# Fitting an antibody to a charged site on an A/B barrel protein

A surface that mixes lysines and glutamates with small nonpolar patches poses a chemical problem: a binder has to cover the greasy parts without leaving nearby charges cut off from both water and a partner. The target here, a stress-response A/B barrel domain-containing protein from Bacillota, presents such a surface across helices, strands and loops. All structures and outcomes below come from prediction rather than measurement.

Target sequence: MVKHIVLWKLKKAQSDNAAGIAASLRSRFKALLGIVDGLTAIDVGVNYNGGEYDLCLVADFTDKKAQEAYQTHPEHLKIKELVHQVICGRTSFDYEYTA

Starting antibody Fv: VH: EVQLVESGGGLVQPGGSLRLSCAASGFTITLLLMNWVRQAPGKGLEWVGEIFNLPPSITTHYAESVKGRFTISRDDSKNSLYLQMNSLKTEDTAVYYCARLASGYSLPEGFLFAEAPWGQGTTVTVSS VL: DIVMTQTPLSLSVTPGQPASISCKSSQSVLGDGDPNFLNWVLQKPGQSPQRLIYEASNRASGVPDRFSGSGSGTDFTLKISRVEAEDVGVYYCMQDLYGSTFGQGTKLEIK

Predicted structure:
Amino acid sequence: MVKHIVLWKLKKAQSDNAAGIAASLRSRFKALLGIVDGLTAIDVGVNYNGGEYDLCLVADFTDKKAQEAYQTHPEHLKIKELVHQVICGRTSFDYEYTA
Amino acid sequence: EVQLVESGGGLVQPGGSLRLSCAASGFTITLLLMNWVRQAPGKGLEWVGEIFNLPPSITTHYAESVKGRFTISRDDSKNSLYLQMNSLKTEDTAVYYCARLASGYSLPEGFLFAEAPWGQGTTVTVSS
Amino acid sequence: DIVMTQTPLSLSVTPGQPASISCKSSQSVLGDGDPNFLNWVLQKPGQSPQRLIYEASNRASGVPDRFSGSGSGTDFTLKISRVEAEDVGVYYCMQDLYGSTFGQGTKLEIK
């Protein structure tokens, strides 16, 4: 299993609208379930507790190959294009886990 | 062919109003961050404002020189962007362009630039 | 408001010689991590503007490799290694982190 975590910092012009952006992105990312092979869970959250980042994506994959295929998947790239118009910061963290 | 075409410019008296249009063809402006930019005669480029639509979210942001007087909107059914200009001043005299300005956060050039040129502009003259 | 300051405001260059234009921002335009939200735009005589450089150093499609951008944070430079007649026009730096803001422009002419 692979966990994929991405944090986004919004540009100032959009920072007061983090909740609206998150709601739209959550719906769009969840629509990838059943379309992207090996994607088992995905969600988008709004940061409520301070710090530098405004939004978080958390996704689960069956393995590293599934996570790599997700990065270039056409339906994911469409959502990435929307996000990257309005962010000024991004960091990510991937880790493996097992039961 | 990818194209942006501005229209609606003309002569208007100070204090008047005018509405500019920007029609896109060859690509869809829905979900794109779009901008208005102006250029006074013999002067440089000045950013006017931006609009980003990610339903249900819509945001606009304006230059201080036009805030409160200008409003950016769009009509998805016509693939068009609008600039409503109220309380016009002589210093608003310019050629007005619609454009995609954002470089994006590490996006492929093909998306951000989509090879959409700036339009040819539409001329607004504010004079008594 | 963020201010973008270009120097020089005018250049007269002999064909084949290099040119260099400076742009300073009143606030850092460096994003979290590496990207700088700094662009260079050219407006040729009688034409609409066109983008040359994005993210401080990346050439837009179709832009000749004699154009290069550099810098980070608040200080940026556009260089033309060998100026050609077609390069005449007004060059603008433009930031897109805090809305968008253009510099004053630098007019490039052939001597």

Numbering is sequential along each chain and follows no antibody scheme. Antibody residues are marked heavy or light, and all others belong to the target. Each design is compared with the parent sequence, meaning the best one so far.

## The third loop of each chain

The first design carries light G99L, at a CDR-L3 glycine with no lasting target contact. The prediction is that it is probably a better binder. The leucine only grazes target A13, while light D96 gains a salt bridge to K11, so the benefit may lie in how the loop sits. This design becomes the parent sequence.

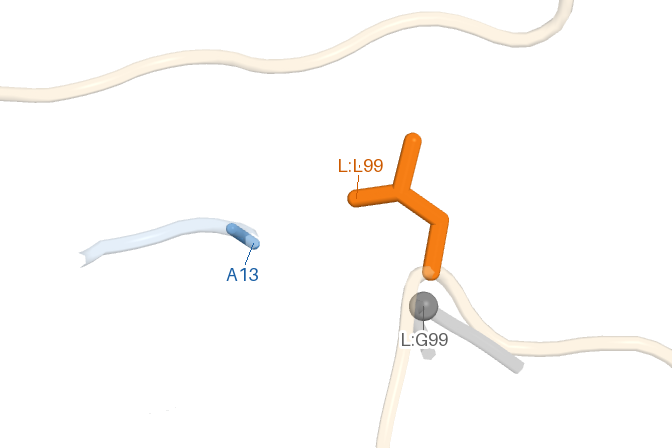
Light G99L beside target A13, with the old residue gray, the new one orange and the target blue. Only one of the repeated predictions is pictured each time, with dashes for its possible hydrogen bonds; the discussion ignores those that don't recur across predictions.

The next design combines heavy L33I, where the leucine makes a backbone hydrogen bond to Q85, with heavy G104L, where the glycine just brushes H84. Predicted binding improves. Heavy I33 keeps the bond and adds packing against Q85, while heavy L104 lies across E81, H84 and Q85. Heavy R100 also gains a salt bridge to E81. Fuller coverage of this helix is a plausible cause, though neither mutation can take the credit alone. Both are carried forward.

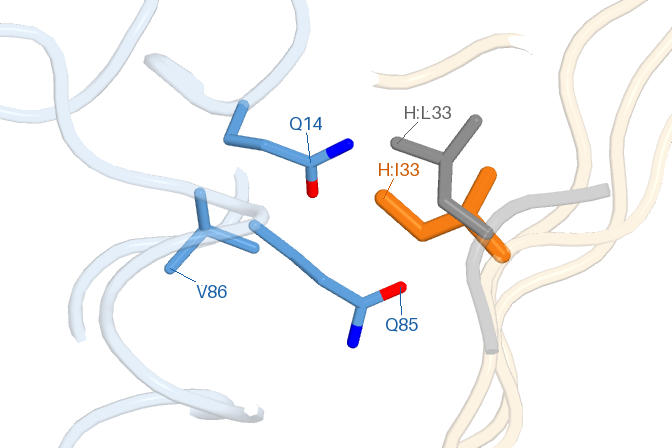
Heavy L33I with target Q14, Q85 and V86.

Heavy L112F alters a leucine that rests on L77 and K78 and makes a backbone hydrogen bond to E81. Its partner, light Y98S, removes a ring lying against K12. Modelled binding comes out weaker than for the parent sequence. The phenylalanine keeps the old contacts and also reaches P74, but the serine hardly meets K12, and heavy S103 and light L97 lose contacts with K11. Loosening around these lysines may outweigh the extra reach.

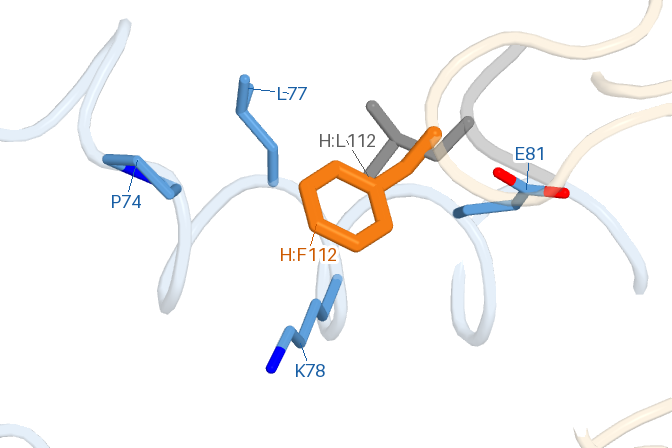
Heavy L112F with target P74, L77, K78 and E81.

Heavy S103E and light L97E introduce two acids. The serine makes a backbone hydrogen bond to K11, and the leucine packs against K11, K12 and C88 while pairing its backbone with those of K12 and A13. The combination is predicted to be strongly unfavorable. Both glutamates merely skim the target, and the backbone bonds disappear. Nearby lysines evidently do not guarantee a place for an acid, perhaps because their long hydrocarbon stems also serve as packing surfaces.

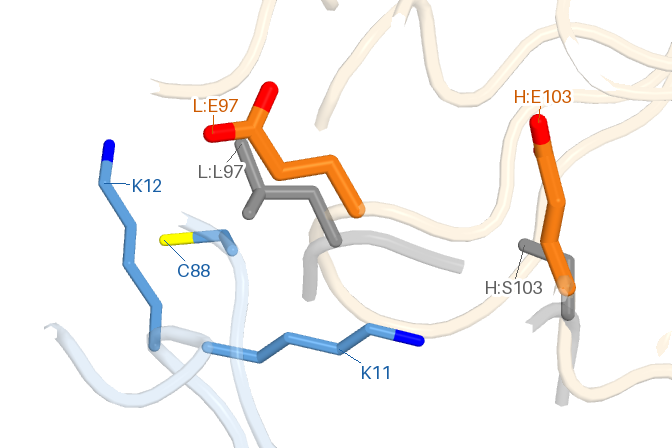
Light L97E and heavy S103E with target K11, K12 and C88.

## Around target Q85 and C88

Heavy L32H changes a residue in glancing contact with Q85. It comes with light D32I, at an aspartate that hydrogen-bonds to Y53, touches G89, pairs with the C88 backbone and sits near the like charge of E52. Computed scoring places the design level with the parent sequence, which stays. The histidine meets E81, and the isoleucine keeps the backbone bond while contacting K9, E52, Y53 and G89. Losses elsewhere, including the heavy R100 salt bridge, may offset these gains.

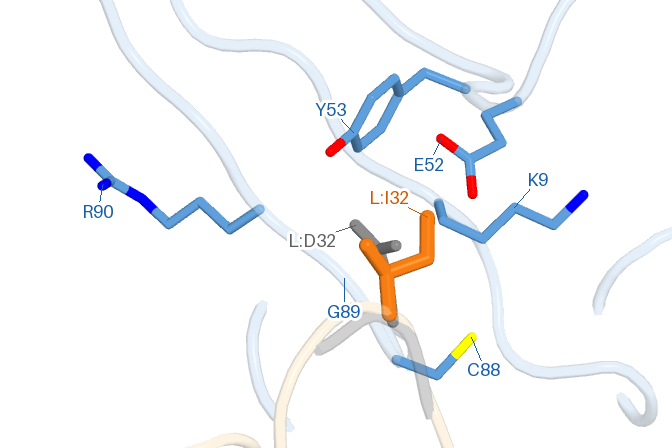
Light D32I with target K9, E52, Y53, C88, G89 and R90.

Heavy L32I and light L97V put beta-branched side chains in place of the leucine near Q85 and the leucine covering K11, K12 and C88. This is probably a worse binder, according to the prediction. Heavy I32 remains at the fringe, while light V97 keeps its backbone bonds but no longer packs against K12. The shorter valine is the likelier cause, although the pair does not isolate it.

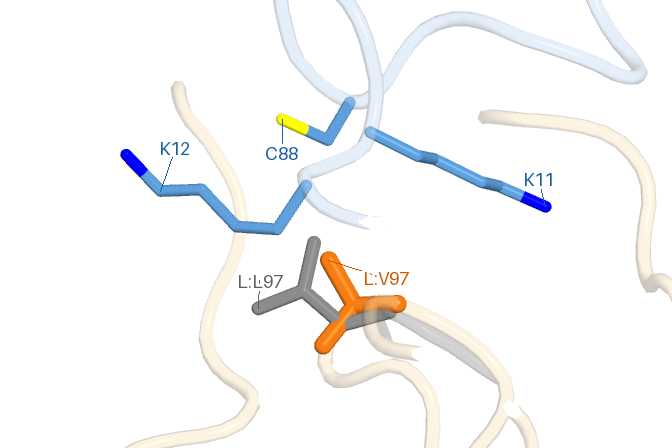
Light L97V with target K11, K12 and C88.

Heavy L32Q, on its own, makes the leucine beside Q85 polar. Predicted binding holds, and the parent sequence is retained. The glutamine is just as peripheral, suggesting that this side chain matters little. Heavy R100 again loses its salt bridge as heavy L112 settles against E81, with no apparent net cost.

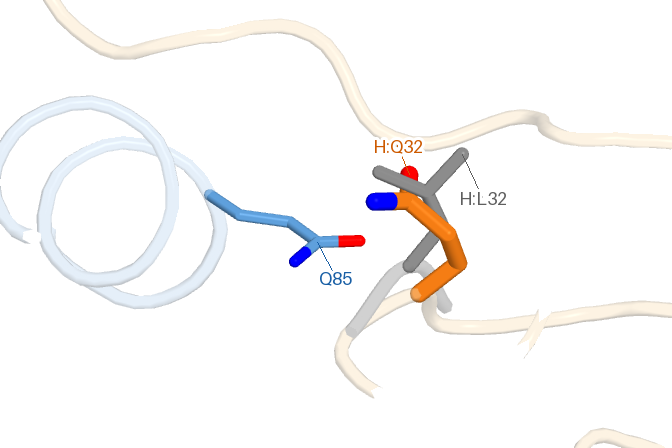
Heavy L32Q with target Q85.

Light F37L replaces a ring lying on K11 and C88, and light L99Q replaces a leucine that now rests against A13. Computed binding comes out weaker than for the parent sequence. Both new residues keep those partners, and the glutamine even adds a hydrogen bond to the A13 backbone. The contacts do not explain the decline, though an added hydrogen bond need not repay the cost of taking a polar group out of water.

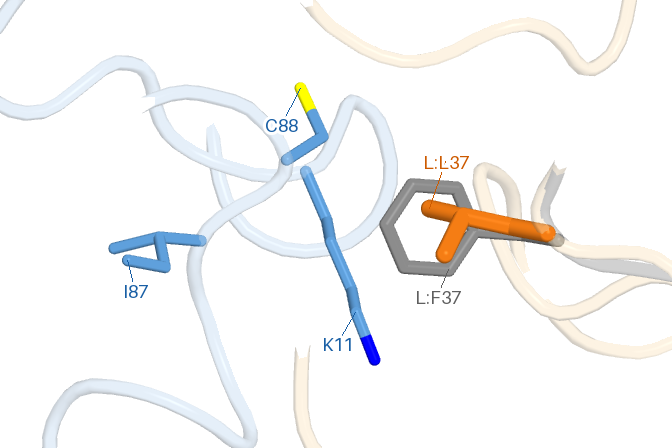
Light F37L with target K11, I87 and C88.

## The heavy loops along the helices

Heavy F113G removes a ring that lies against E81, at a residue that also makes a backbone hydrogen bond to it. Light P35I accompanies it, at a proline with no persistent target contact. The pair is predicted to be favorable. Neither new residue contacts the target consistently, but light D32 gains packing and a salt bridge with K9, while heavy Y105 and heavy L112 give up some contacts. Adding a glycine and removing a proline both free the backbone, so the loops may settle differently. Both mutations join the parent sequence.

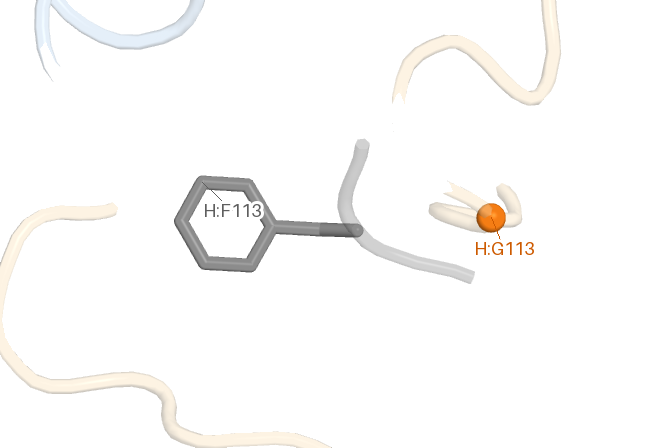
Heavy F113G, with the old binder laid onto the new pose and no target residue close enough to draw.

Heavy L31G and light Y98S trim side chains that lean on R28 and K12, respectively. Computed scoring puts this design about level with the parent sequence, and it is not carried forward. Both packing contacts vanish, but the glycine retains a backbone hydrogen bond to Q85, and heavy L54 and heavy P55 take up contacts with R28, which may compensate. The light Y98 ring appears dispensable in this setting, so the earlier decline with heavy L112F cannot simply be blamed on its loss.

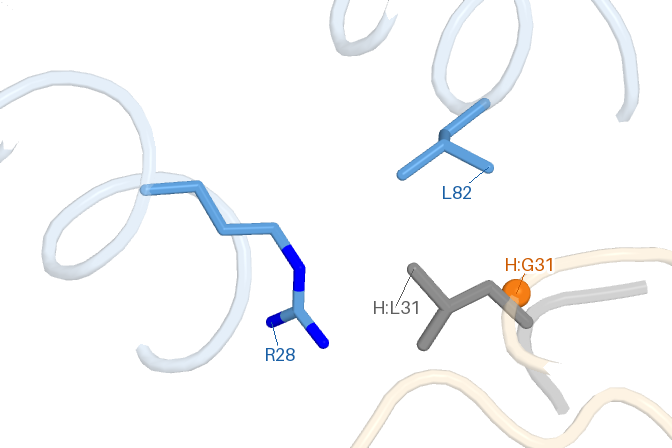
Heavy L31G with target R28 and L82.

Heavy L54Y enlarges a leucine nestled among I21, S24 and L82, while heavy R100Y replaces the arginine paired with E81. The result is expected to be a far worse binder. Heavy Y54 contacts G20, I21 and S24 but loses L82, and heavy Y100 trades the salt bridge for a hydrogen bond to Q85. Other designs lose that bridge without harm, so a poor fit of one or both rings seems likelier than lost charge pairing alone.

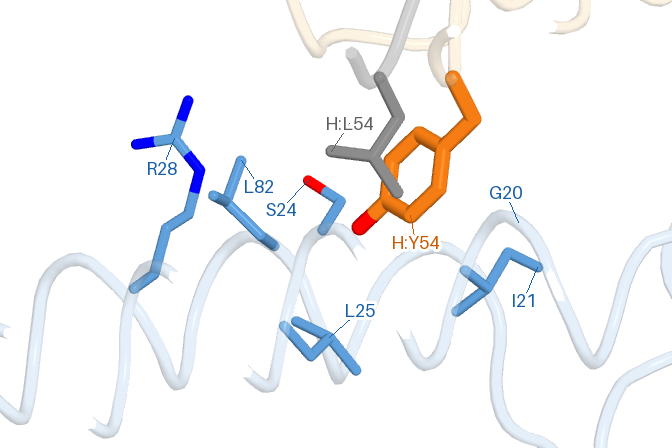
Heavy L54Y with target G20, I21, S24, L25, R28 and L82.

## CDR-L1 at the strand edge

Heavy F52Q replaces a ring touching Q14, I21, L82 and V86. Alongside it, light D32E lengthens the aspartate that engages K9, G89 and the C88 backbone. Predicted binding holds, leaving the parent sequence in place. The glutamine only brushes Q14 and V86. The glutamate leaves K9 but hydrogen-bonds to Y53 and the R90 backbone. Either the two changes cancel or neither matters much.

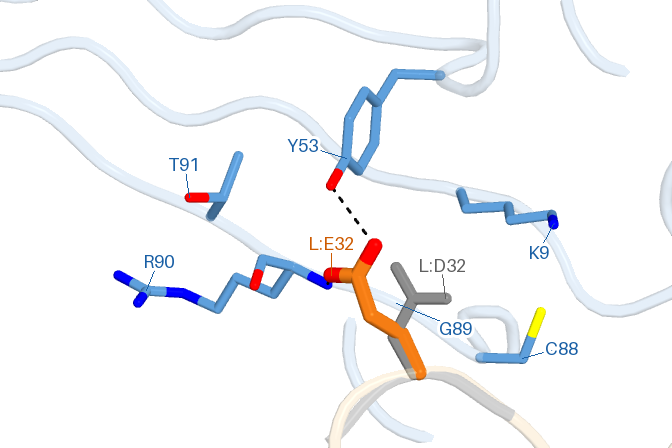
Light D32E with target K9, Y53, C88, G89, R90 and T91.

Light D32E is next made alone, at the same K9-bound aspartate. Modelled binding comes out about equal to that of the parent sequence, which is kept. The glutamate again exchanges K9 for Y53 and R90 and preserves the C88 backbone bond. Because this exchange is neutral by itself, heavy F52Q probably costs little too, despite the packing it removes.

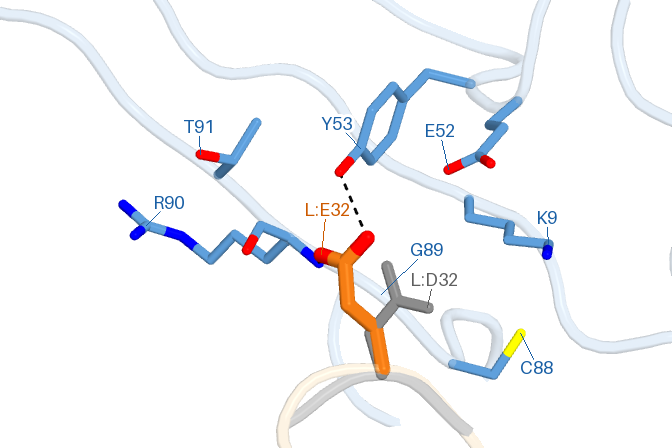
Light D32E with target K9, E52, Y53, C88, G89, R90 and T91.

Light D32Q removes the charge that both attracts K9 and lies close to E52. It has no clear predicted effect, so the aspartate stays. The glutamine hydrogen-bonds to E52, Y53 and the R90 backbone, perhaps balancing the lost salt bridge. Every residue tried here keeps the backbone pairing with C88, which may explain the position's tolerance.

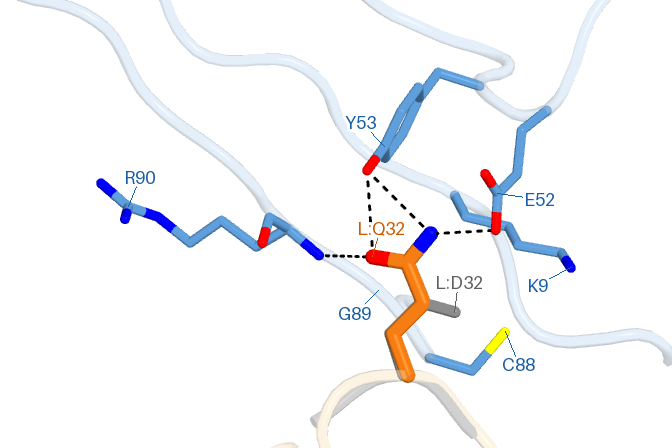
Light D32Q with target K9, E52, Y53, C88, G89 and R90.

## The light chain around target K11

Light D96W puts a large ring in place of the aspartate that forms a salt bridge with K11. Computed scoring places it far below the parent sequence. The tryptophan offers K11 only a backbone hydrogen bond, and heavy S103 and heavy Y105 each lose a backbone bond, to K11 and H84 respectively. This single mutation accounts for the drop, probably through both lost charge pairing and bulk that disturbs CDR-H3.

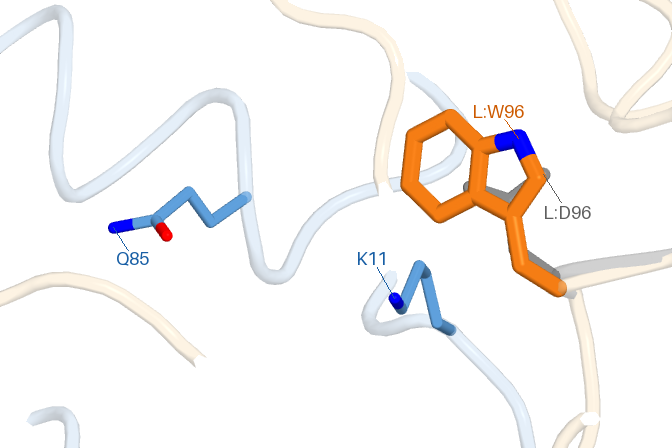
Light D96W with target K11 and Q85.

Light F37Y adds a hydroxyl to the ring on K11 and C88, and light L99I moves the branch point of the side chain on A13. The design is predicted to be a much worse binder. Both residues keep their partners, and heavy Y105 even gains packing, so the contacts leave the result unexplained. A buried hydroxyl or an awkward branch is possible, but the two cannot be separated here.

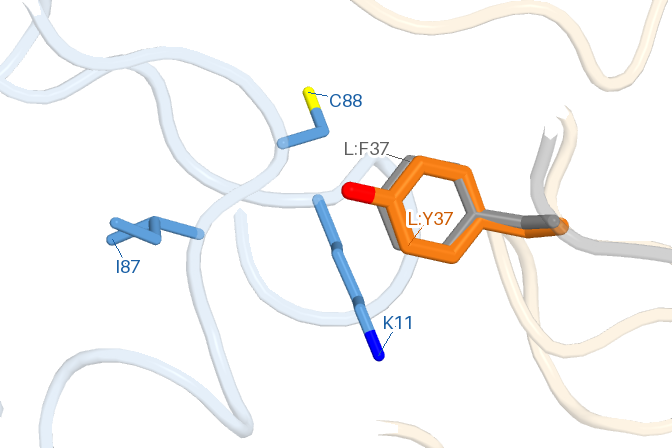
Light F37Y with target K11, I87 and C88.

## The interface as a whole

The best design in the series carries heavy L33I, heavy G104L, heavy F113G, light P35I and light G99L. Its predicted binding ranks far above that of the start, and its interface is modelled with confidence.

Final sequence: VH: EVQLVESGGGLVQPGGSLRLSCAASGFTITLLIMNWVRQAPGKGLEWVGEIFNLPPSITTHYAESVKGRFTISRDDSKNSLYLQMNSLKTEDTAVYYCARLASLYSLPEGFLGAEAPWGQGTTVTVSS VL: DIVMTQTPLSLSVTPGQPASISCKSSQSVLGDGDINFLNWVLQKPGQSPQRLIYEASNRASGVPDRFSGSGSGTDFTLKISRVEAEDVGVYYCMQDLYLSTFGQGTKLEIK

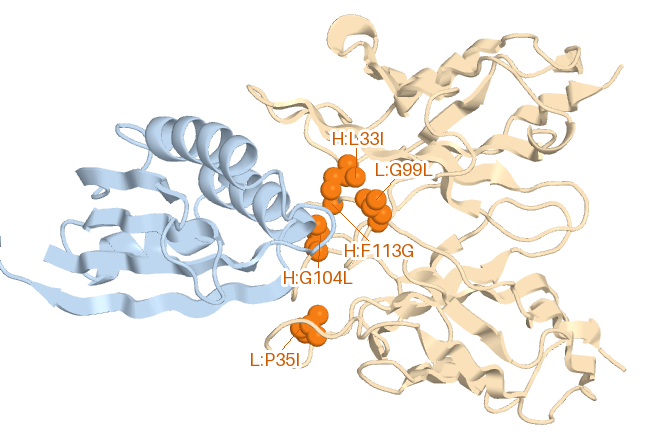
The whole final complex, with the target pale blue, the binder pale orange and side chains that differ from the start as orange spheres.

Around target K11, K12, A13 and C88, the predictions favor a closely fitted light chain: a small acid at light 96, leucines at light 97 and light 99, and phenylalanine at light 37. Single mutations support the aspartate over tryptophan and the light 99 leucine over glycine, while the other preferences rest on paired changes.

Along the helices, the predictions favor aliphatic side chains, with heavy I33 and heavy L104 over Q85, heavy L54 near I21 and L82, and heavy L112 on L77. They also favor heavy G113 together with light I35. Backbone pairing by heavy Y105, light D32 and light L97 appears to position the loops, and heavy 31, heavy 32, heavy 52 and light 32 seem to leave room for other side chains.

The predictions argue against tryptophan at light 96, paired tyrosines at heavy 54 and heavy 100, and paired acids at heavy 103 and light 97. Near K11, even conservative substitutions deserve caution.